# Substitutions in a minibinder against a Nocardia SRPBCC family protein

Target, an SRPBCC family protein from Nocardia: MVEPIRRTLTISAPPAQVLSVVTDFENYPKWQKEVESAEVLDRDEQGRPLRAKMTAVAMGMKTSYEIAVTYSDGGVEWHLVEADSMTQNDTKYAARENGAGGTDLDCEMLLGLKFNLPEFMMKQIIAKGVNDNLKAIKKVAEAG

Starting minibinder: RKLTKEEKLAYVRSFLSKAKKQTLKSIVIRIYLIFFYDDDDDDDDDDDGHNLFFDIIGLIMIIQKLKAGEMSVEEVLEKIAKAFQ

Predicted starting complex, target first:
């Protein structure tokens, strides 16, 4: 069993702005190139996504998964509802205000595939993905 | 000595021609080791939202098709080459 991967990145943007990038699933294709599209299936009274179906393409192969999203003060997390190729997607982001008007964004991710790979590979694959996601979120949030 | 992309693809071609004699898992692991483990892992190769997790899912799927006779060695190599430029 792979342990959760945890990473933190400092972002020069306010926490609310950072979290809005994280939860704007329909915009993911613009910064996460494997995501072809996202469909928000349900929203809360504030208009925030509660359910989303994500479609990713890699090497010309499509895979889809659906997540259920819950919100907390300064944070968001989601869990897998169903998926073609995954057994688990437990993702948590927490945006903590730093002392300089920016954000320390914590990410915790536990991912599982229906296809078993060696633990060392999964750890490296997930860690790389978390780091790359954090860097992309930083770039989008700081641009905006 | 770092292998070039073309040298990596040549290694992959050499064992994909024998894919029916190999397990899906062993093929996927070998491609991962050739393209990712052999690279210097200083983390900033591609910071524009590239997600290795989805690439591995895609890789698994194309190797499944190769072993099923639904995709040729040449098609698999082309898809790998595009994904790992």

All structures and outcomes here are computed predictions, and none comes from an assay.

## Trial 1: Tyr37Leu, Asp41Gln, Ile57Gln

With Tyr37Leu, Asp41Gln and Ile57Gln, the binder is predicted to bind much as before, so the starting design remains the parent. Binder loop residue 41 loses its hydrogen bond to target Gln124, which residue 37 only grazes either way. In helix 3, Gln57 still meets target Ser85 and Leu113 but leaves Thr63. A new hydrogen bond from binder Asn51 to target Asn133 may offset these losses.

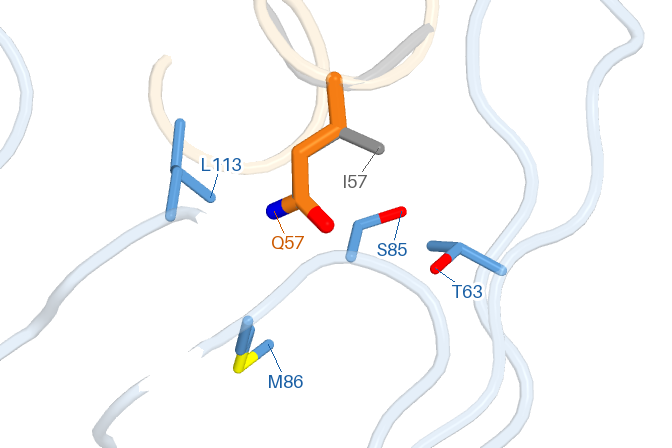
Ile57Gln near target Thr63, Ser85 and Leu113, with the old side chain gray, the new one orange and target residues blue. Throughout, dashed lines are the polar contacts of just the one model drawn; the discussion ignores those that don't recur across predictions.

## Trial 2: Leu24Phe, Asn51Asp, Ile57Val, Met61Arg

Combining Leu24Phe, Asn51Asp, Ile57Val and Met61Arg diminishes predicted binding. The binder's shorter Val57 keeps target Thr63 but no longer reaches Ser85 or Leu113, while its Phe24 adds bulk against target Phe115 without finding another partner. New hydrogen bonds, from binder Asp51 to target Gln32 and binder Arg61 to the target's Lys62 backbone, apparently do not compensate.

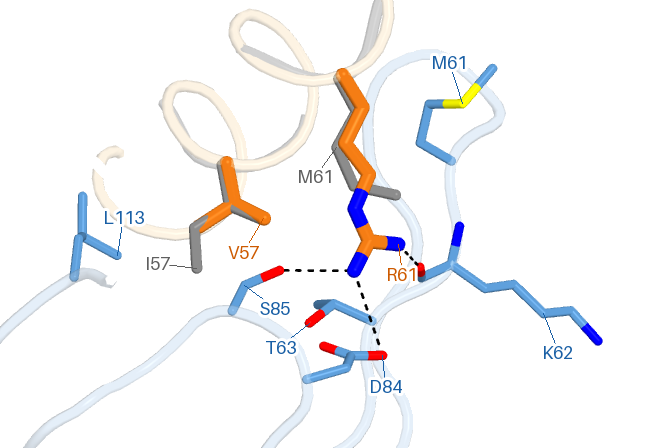
Met61Arg and Ile57Val beside target Met61, Lys62, Thr63, Ser85 and Leu113.

## Trial 3: Tyr32Phe, Ile62Phe, Lys79Tyr, Phe84Met

According to the prediction, the Tyr32Phe, Ile62Phe, Lys79Tyr, Phe84Met variant binds far worse than the parent. Binder Phe32 stays against target Met121 and Ile125 but lacks the hydroxyl that bonded to Gln124. The other substitutions surround Met59, in a target loop. Binder Phe62 keeps that contact, but Tyr79 hardly reaches it, and Met84 and the unchanged Leu59 lose it. Loosened packing around this methionine is a plausible cause.

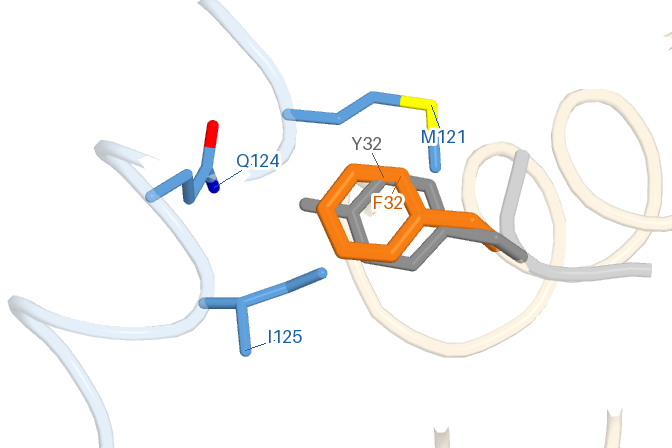
Tyr32Phe beside target Met121, Gln124 and Ile125.

## Trial 4: Tyr32Phe, Tyr37Asp, Phe53Met

The Tyr32Phe, Tyr37Asp, Phe53Met variant's predicted affinity is about maintained. Binder Phe53 sits among target Met86, Leu111, Leu113 and Ile125. The flexible methionine gives up Met86 and Leu113 but reaches Met109, Ile126 and Gly129, trading one hydrophobic fit for another. Binder Asp37 makes no lasting contact. Since Tyr32Phe is tolerated here, it probably does not explain the previous trial alone.

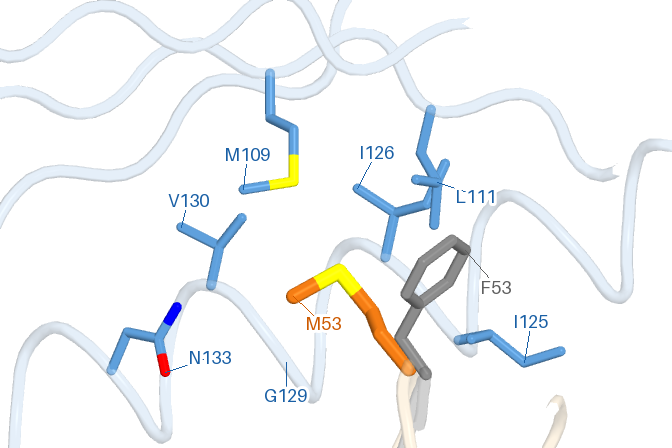
Phe53Met among target Met109, Leu111, Ile125, Ile126 and Gly129.

## Trial 5: Leu24Ala, Lys25Arg, Met61Gln

The Leu24Ala, Lys25Arg and Met61Gln substitutions boost predicted affinity, and this variant becomes the parent. In binder helix 2, the small Ala24 still touches target Phe115. Arg25 keeps the lysine's contact with that ring, extends to target Pro118 and hydrogen-bonds to the Asn116 backbone, a natural partner for a guanidinium group. Binder Gln61 stays against target Met61, and binder Asn51 bonds to target Asn133. A closer fit to the target's Phe115 loop may explain the gain, though no substitution is tested alone.

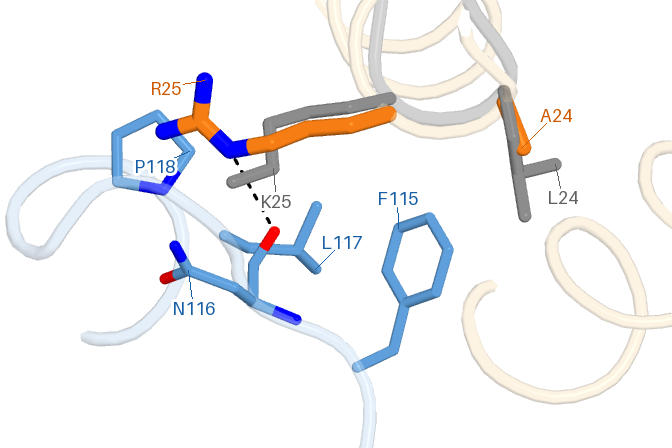
Lys25Arg and Leu24Ala beside target Phe115, Asn116 and Pro118.

## Trial 6: Asp55Phe, Ile56Leu, Gly58Ala

With Asp55Phe, Ile56Leu and Gly58Ala, the binder is expected to bind about as well as the parent. Binder Phe55 removes a negative charge near target Glu34 and meets Met59. Binder Leu56 adds target Leu113 and Leu117 to its Ile125 contact, and the new methyl at 58 nestles against target Ala58, Met59 and Met61. Losses elsewhere, including the bond to target Asn133, may cancel these gains.

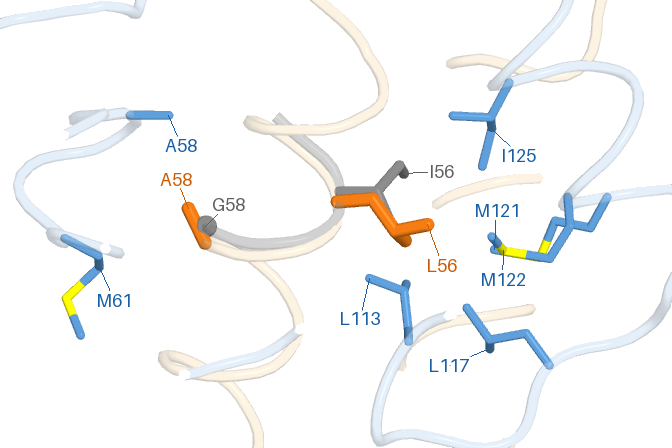
Ile56Leu and Gly58Ala near target Ala58, Met61, Leu113, Leu117 and Ile125.

## Trial 7: Ala24Tyr, Phe53Met, Ile62Leu

In the Ala24Tyr, Phe53Met, Ile62Leu mutant, computed binding is diminished. Binder Met53 again trades away target Met86 and Leu113, a change tolerated earlier, and binder Leu62 keeps target Met59 and Met61. Binder Tyr24 meets only target Phe115, as alanine did. Both aromatics tried at 24 accompany a decline, suggesting limited room there.

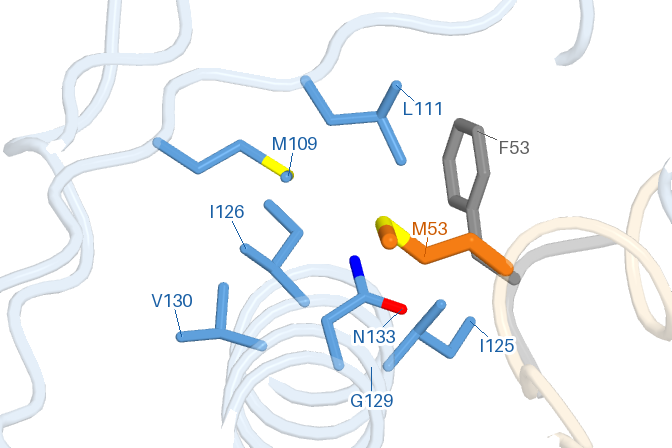
Phe53Met near target Met109, Leu111, Ile125 and Gly129.

## Trial 8: Tyr32Phe, Ile56Val, Ile60Pro, Lys79Val

The prediction has the Tyr32Phe, Ile56Val, Ile60Pro, Lys79Val variant binding far worse than the parent. The binder cannot be placed reliably, so its new contacts are unknown. In the parent, binder Ile56 meets target Ile125, Ile60 meets Phe115 and Lys79 meets Met59. Proline lacks the amide hydrogen a helix needs, so Pro60 could distort helix 3, although the valines may also contribute.

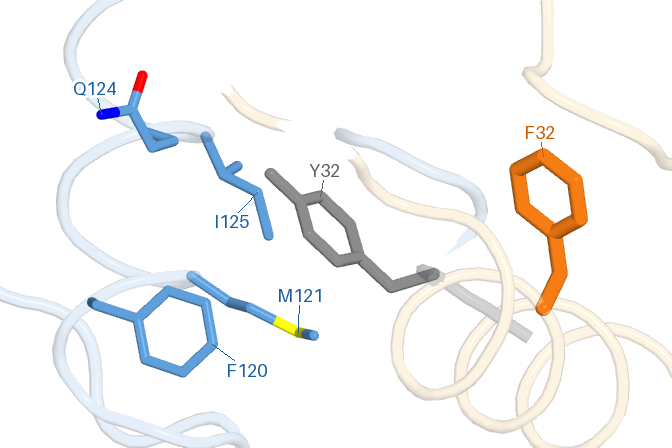
Tyr32Phe with target Met121, Gln124 and Ile125.

## Trial 9: Tyr32His, Asp48Thr, Phe84Tyr

Modelled affinity is roughly maintained in the Tyr32His, Asp48Thr, Phe84Tyr variant. Binder His32 does both of the tyrosine's jobs, lying against target Met121 and Ile125 and hydrogen-bonding to Gln124. Binder Thr48 loses a faint contact with target Lys33, and binder Tyr84 leaves target Met59, so neither contact seems essential.

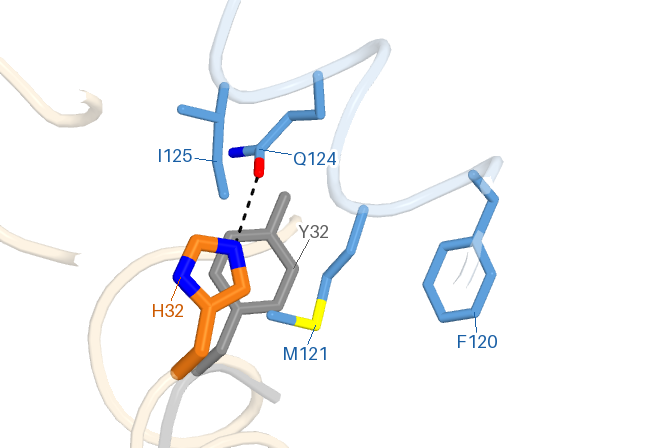
Tyr32His beside target Met121, Gln124 and Ile125.

## Trial 10: Phe54Leu, Gly58Thr, Ile60Leu

The Phe54Leu, Gly58Thr and Ile60Leu substitutions severely compromise predicted affinity. Binder Leu54 keeps target Glu34 and Ala56 but loses Tyr65 and Met86, which the ring reached. Binder Thr58 puts a β-branched side chain, less suited to a helix than alanine, against target Ala58, Met59 and Met61. Binder Leu60 still meets target Phe115, but binder Val28 no longer does. Any of these could contribute.

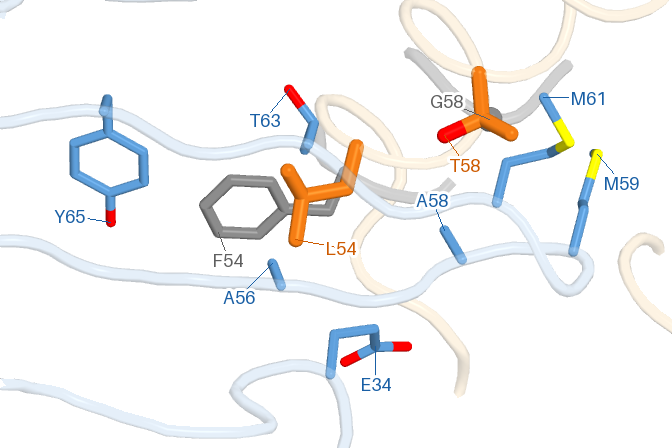
Phe54Leu and Gly58Thr near target Glu34, Ala56, Ala58, Met59, Met61 and Tyr65.

## Trial 11: Asp43Ala, Phe53Tyr, Ile57Leu, Gly58Trp

With Asp43Ala, Phe53Tyr, Ile57Leu and Gly58Trp, the binder is predicted to bind less avidly. Binder Tyr53 keeps the same neighbours but brings a hydroxyl into a hydrophobic site. Binder Leu57 swaps target Thr63 for Met61, and Ala43 loses a marginal contact with target Lys135. Binder Trp58 lies against target Met59 and Met61, and its bulk may shift helix 3, since binder Phe54 loses target Tyr65.

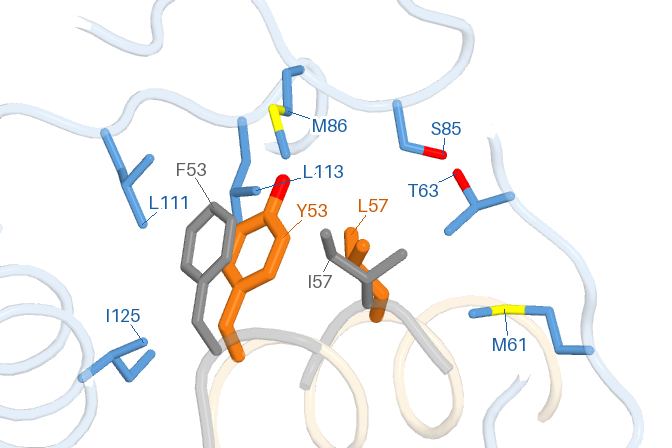
Phe53Tyr and Ile57Leu among target Met61, Thr63, Met86, Leu111, Leu113 and Ile125.

## Trial 12: Phe54Trp, Gln61Leu, Ala83Ile

In the Phe54Trp, Gln61Leu, Ala83Ile mutant, predicted binding is essentially preserved. Binder Trp54 leaves target Met86 but retains Tyr65, spreads to Ala58 and Thr63, and hydrogen-bonds to Gln32. This site seems to accept a larger ring without rewarding it. Binder Leu61 and Ile83 keep their respective target partners, Met61 and Met59.

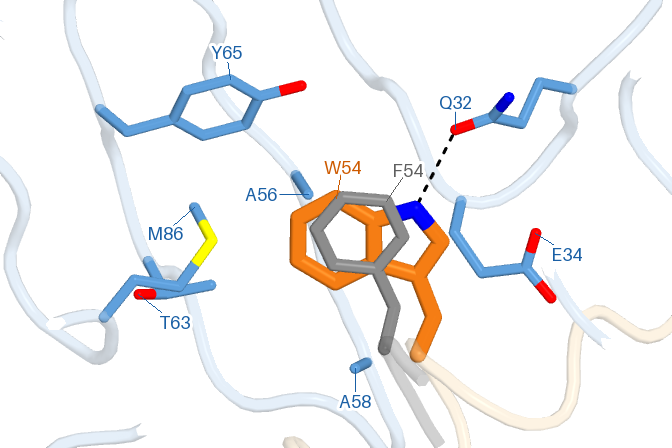
Phe54Trp among target Gln32, Glu34, Ala56, Thr63 and Tyr65.

## Trial 13: Arg25Gln, Tyr32Phe, Ile62Ala

According to the prediction, the Arg25Gln, Tyr32Phe, Ile62Ala variant binds much like the parent. Binder Gln25 loses target Pro118 but keeps Phe115 and the Asn116 backbone bond. Binder Phe32 again keeps its hydrophobic contacts. Binder Ala62 largely withdraws from target Met59 and Met61, while binder Met71 picks up the latter, perhaps compensating.

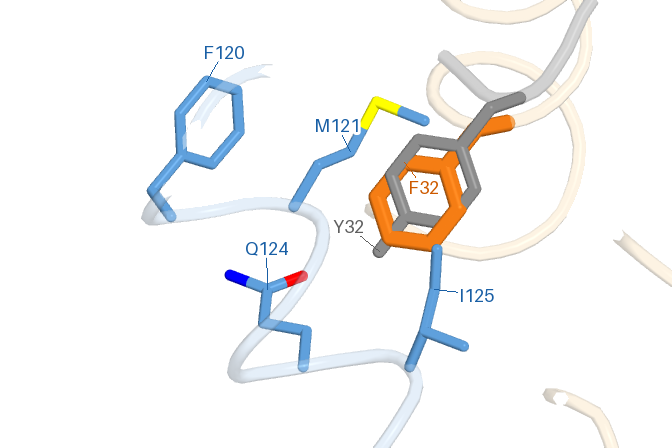
Tyr32Phe next to target Met121, Gln124 and Ile125.

## Trial 14: Val28Pro, Ile56Leu, Lys79Ala

The Val28Pro, Ile56Leu, Lys79Ala variant's computed affinity falls sharply. Binder Leu56 makes the same contacts as when it was tolerated, which points to the other substitutions. Binder Pro28 still touches target Phe115 but may strain helix 2, and binder Ala79 is almost out of reach of target Met59.

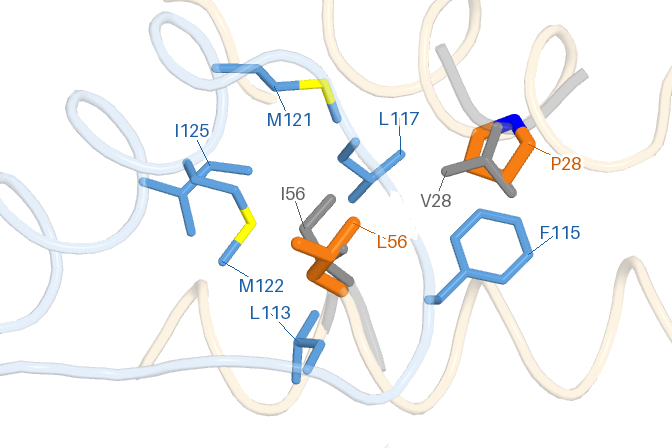
Ile56Leu and Val28Pro near target Leu113, Phe115, Leu117 and Ile125.

## Trial 15: Arg25Gln, Phe53Leu, Lys79Arg

The Arg25Gln, Phe53Leu and Lys79Arg substitutions largely spare predicted affinity. Binder Gln25 keeps only target Phe115 this time, and binder Leu53 holds Leu111 and Ile125 but loses Met86 and Leu113. Binder Arg79 lies along target Met59 and hydrogen-bonds to its backbone, which may balance those losses.

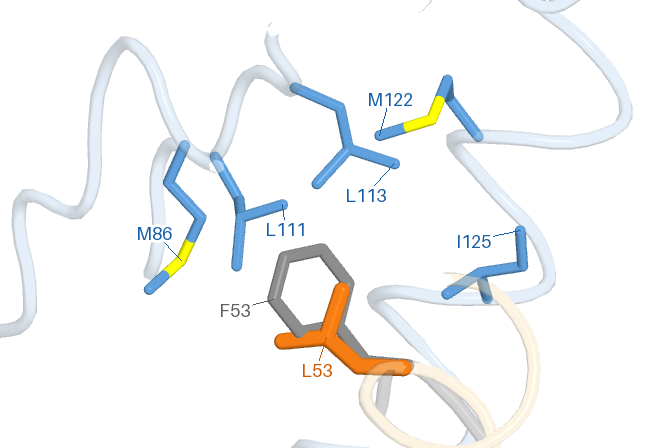
Phe53Leu among target Met86, Leu111, Leu113 and Ile125.

## Trial 16: Val28Gln, Tyr32Glu, Asn51Val, Ile60Ala

With Val28Gln, Tyr32Glu, Asn51Val and Ile60Ala, weaker binding is expected. Binder Val51 loses the asparagine's hydrogen bonds to target Glu34 and Asn133, and binder Glu32 keeps only target Met121. Binder Ala60 still touches target Phe115, but Gln28 moves to target Leu117, and binder Ala24 and Arg25 also leave the ring. The pose seems to shift, making the cause hard to assign.

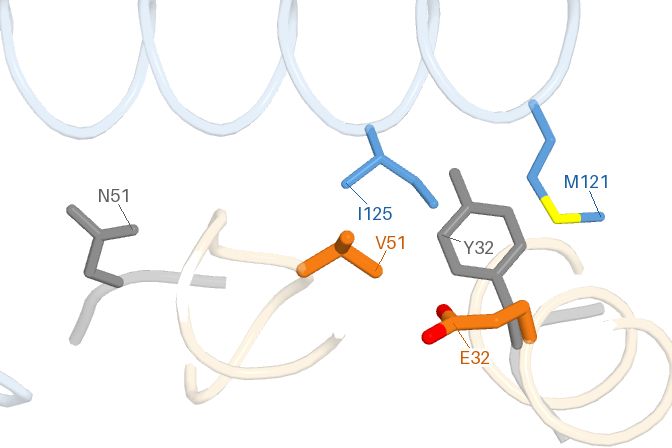
Asn51Val and Tyr32Glu with target Met121 and Ile125, the old binder overlaid on the new pose.

## Trial 17: Asp41Glu, Asp55Leu, Lys79Arg, Ala83Val

In the Asp41Glu, Asp55Leu, Lys79Arg, Ala83Val mutant, predicted binding is enhanced, and all four substitutions are kept. Binder Leu55 replaces a like-charge encounter with target Glu34 by a nonpolar contact, and the binder's neighbouring loop gains contacts with target Lys33 and Glu34. Binder Arg79 bonds to the target's Met59 backbone, Val83 rests against that methionine, and Glu41 has no stable partner. Charge removal at 55, arginine at 79 and a larger residue at 83 each appeared earlier without a gain, so the benefit may depend on the combination.

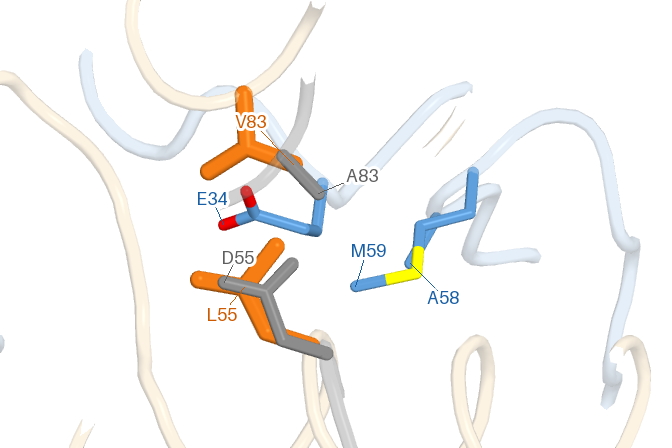
Asp55Leu and Ala83Val near target Glu34, Ala58 and Met59.

## What this target wants from a binder

The best design combines the substitutions of trials 5 and 17. It is predicted to bind better than the start, with a confidently modelled interface.

Final sequence: RKLTKEEKLAYVRSFLSKAKKQTARSIVIRIYLIFFYDDDEDDDDDDDGHNLFFLIIGLIQIIQKLKAGEMSVEEVLERIAKVFQ

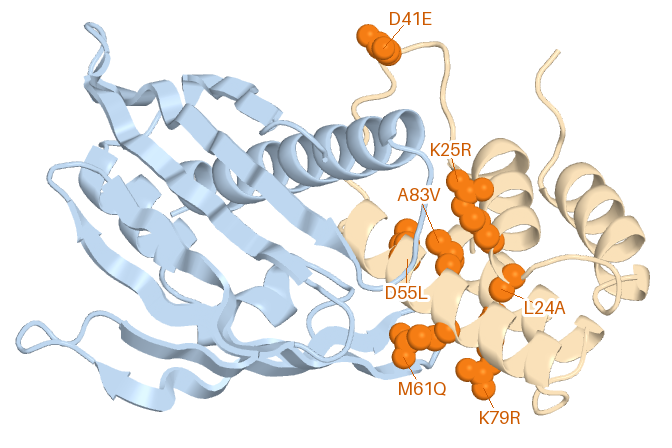
The final complex, with the target pale blue, the binder pale orange and side chains that differ from the start as orange spheres.

The predictions favor a largely hydrophobic helix 3, though most preferences are inferred from grouped substitutions. Binder position 53 suits phenylalanine against target Leu111 and Ile125, with methionine or leucine sometimes tolerated. Position 54 suits an aromatic ring reaching target Tyr65. Isoleucine is the safest choice at 57 and 60, glycine or alanine at 58, and an uncharged residue at 55, beside target Glu34.

Around the target's Phe115 loop, they favor a small binder residue at 24, arginine at 25 and valine at 28. Binder position 32 suits a ring against target Met121 and Ile125, and Asn51 is worth keeping for its hydrogen bonds. At target Met59, they favor a long, basic side chain from binder position 79, since every variant without one fares far worse.

The changes to avoid, on these predictions, are prolines within the binding helices, aromatics at 24, anything larger than alanine at 58, and loss of the ring at 54.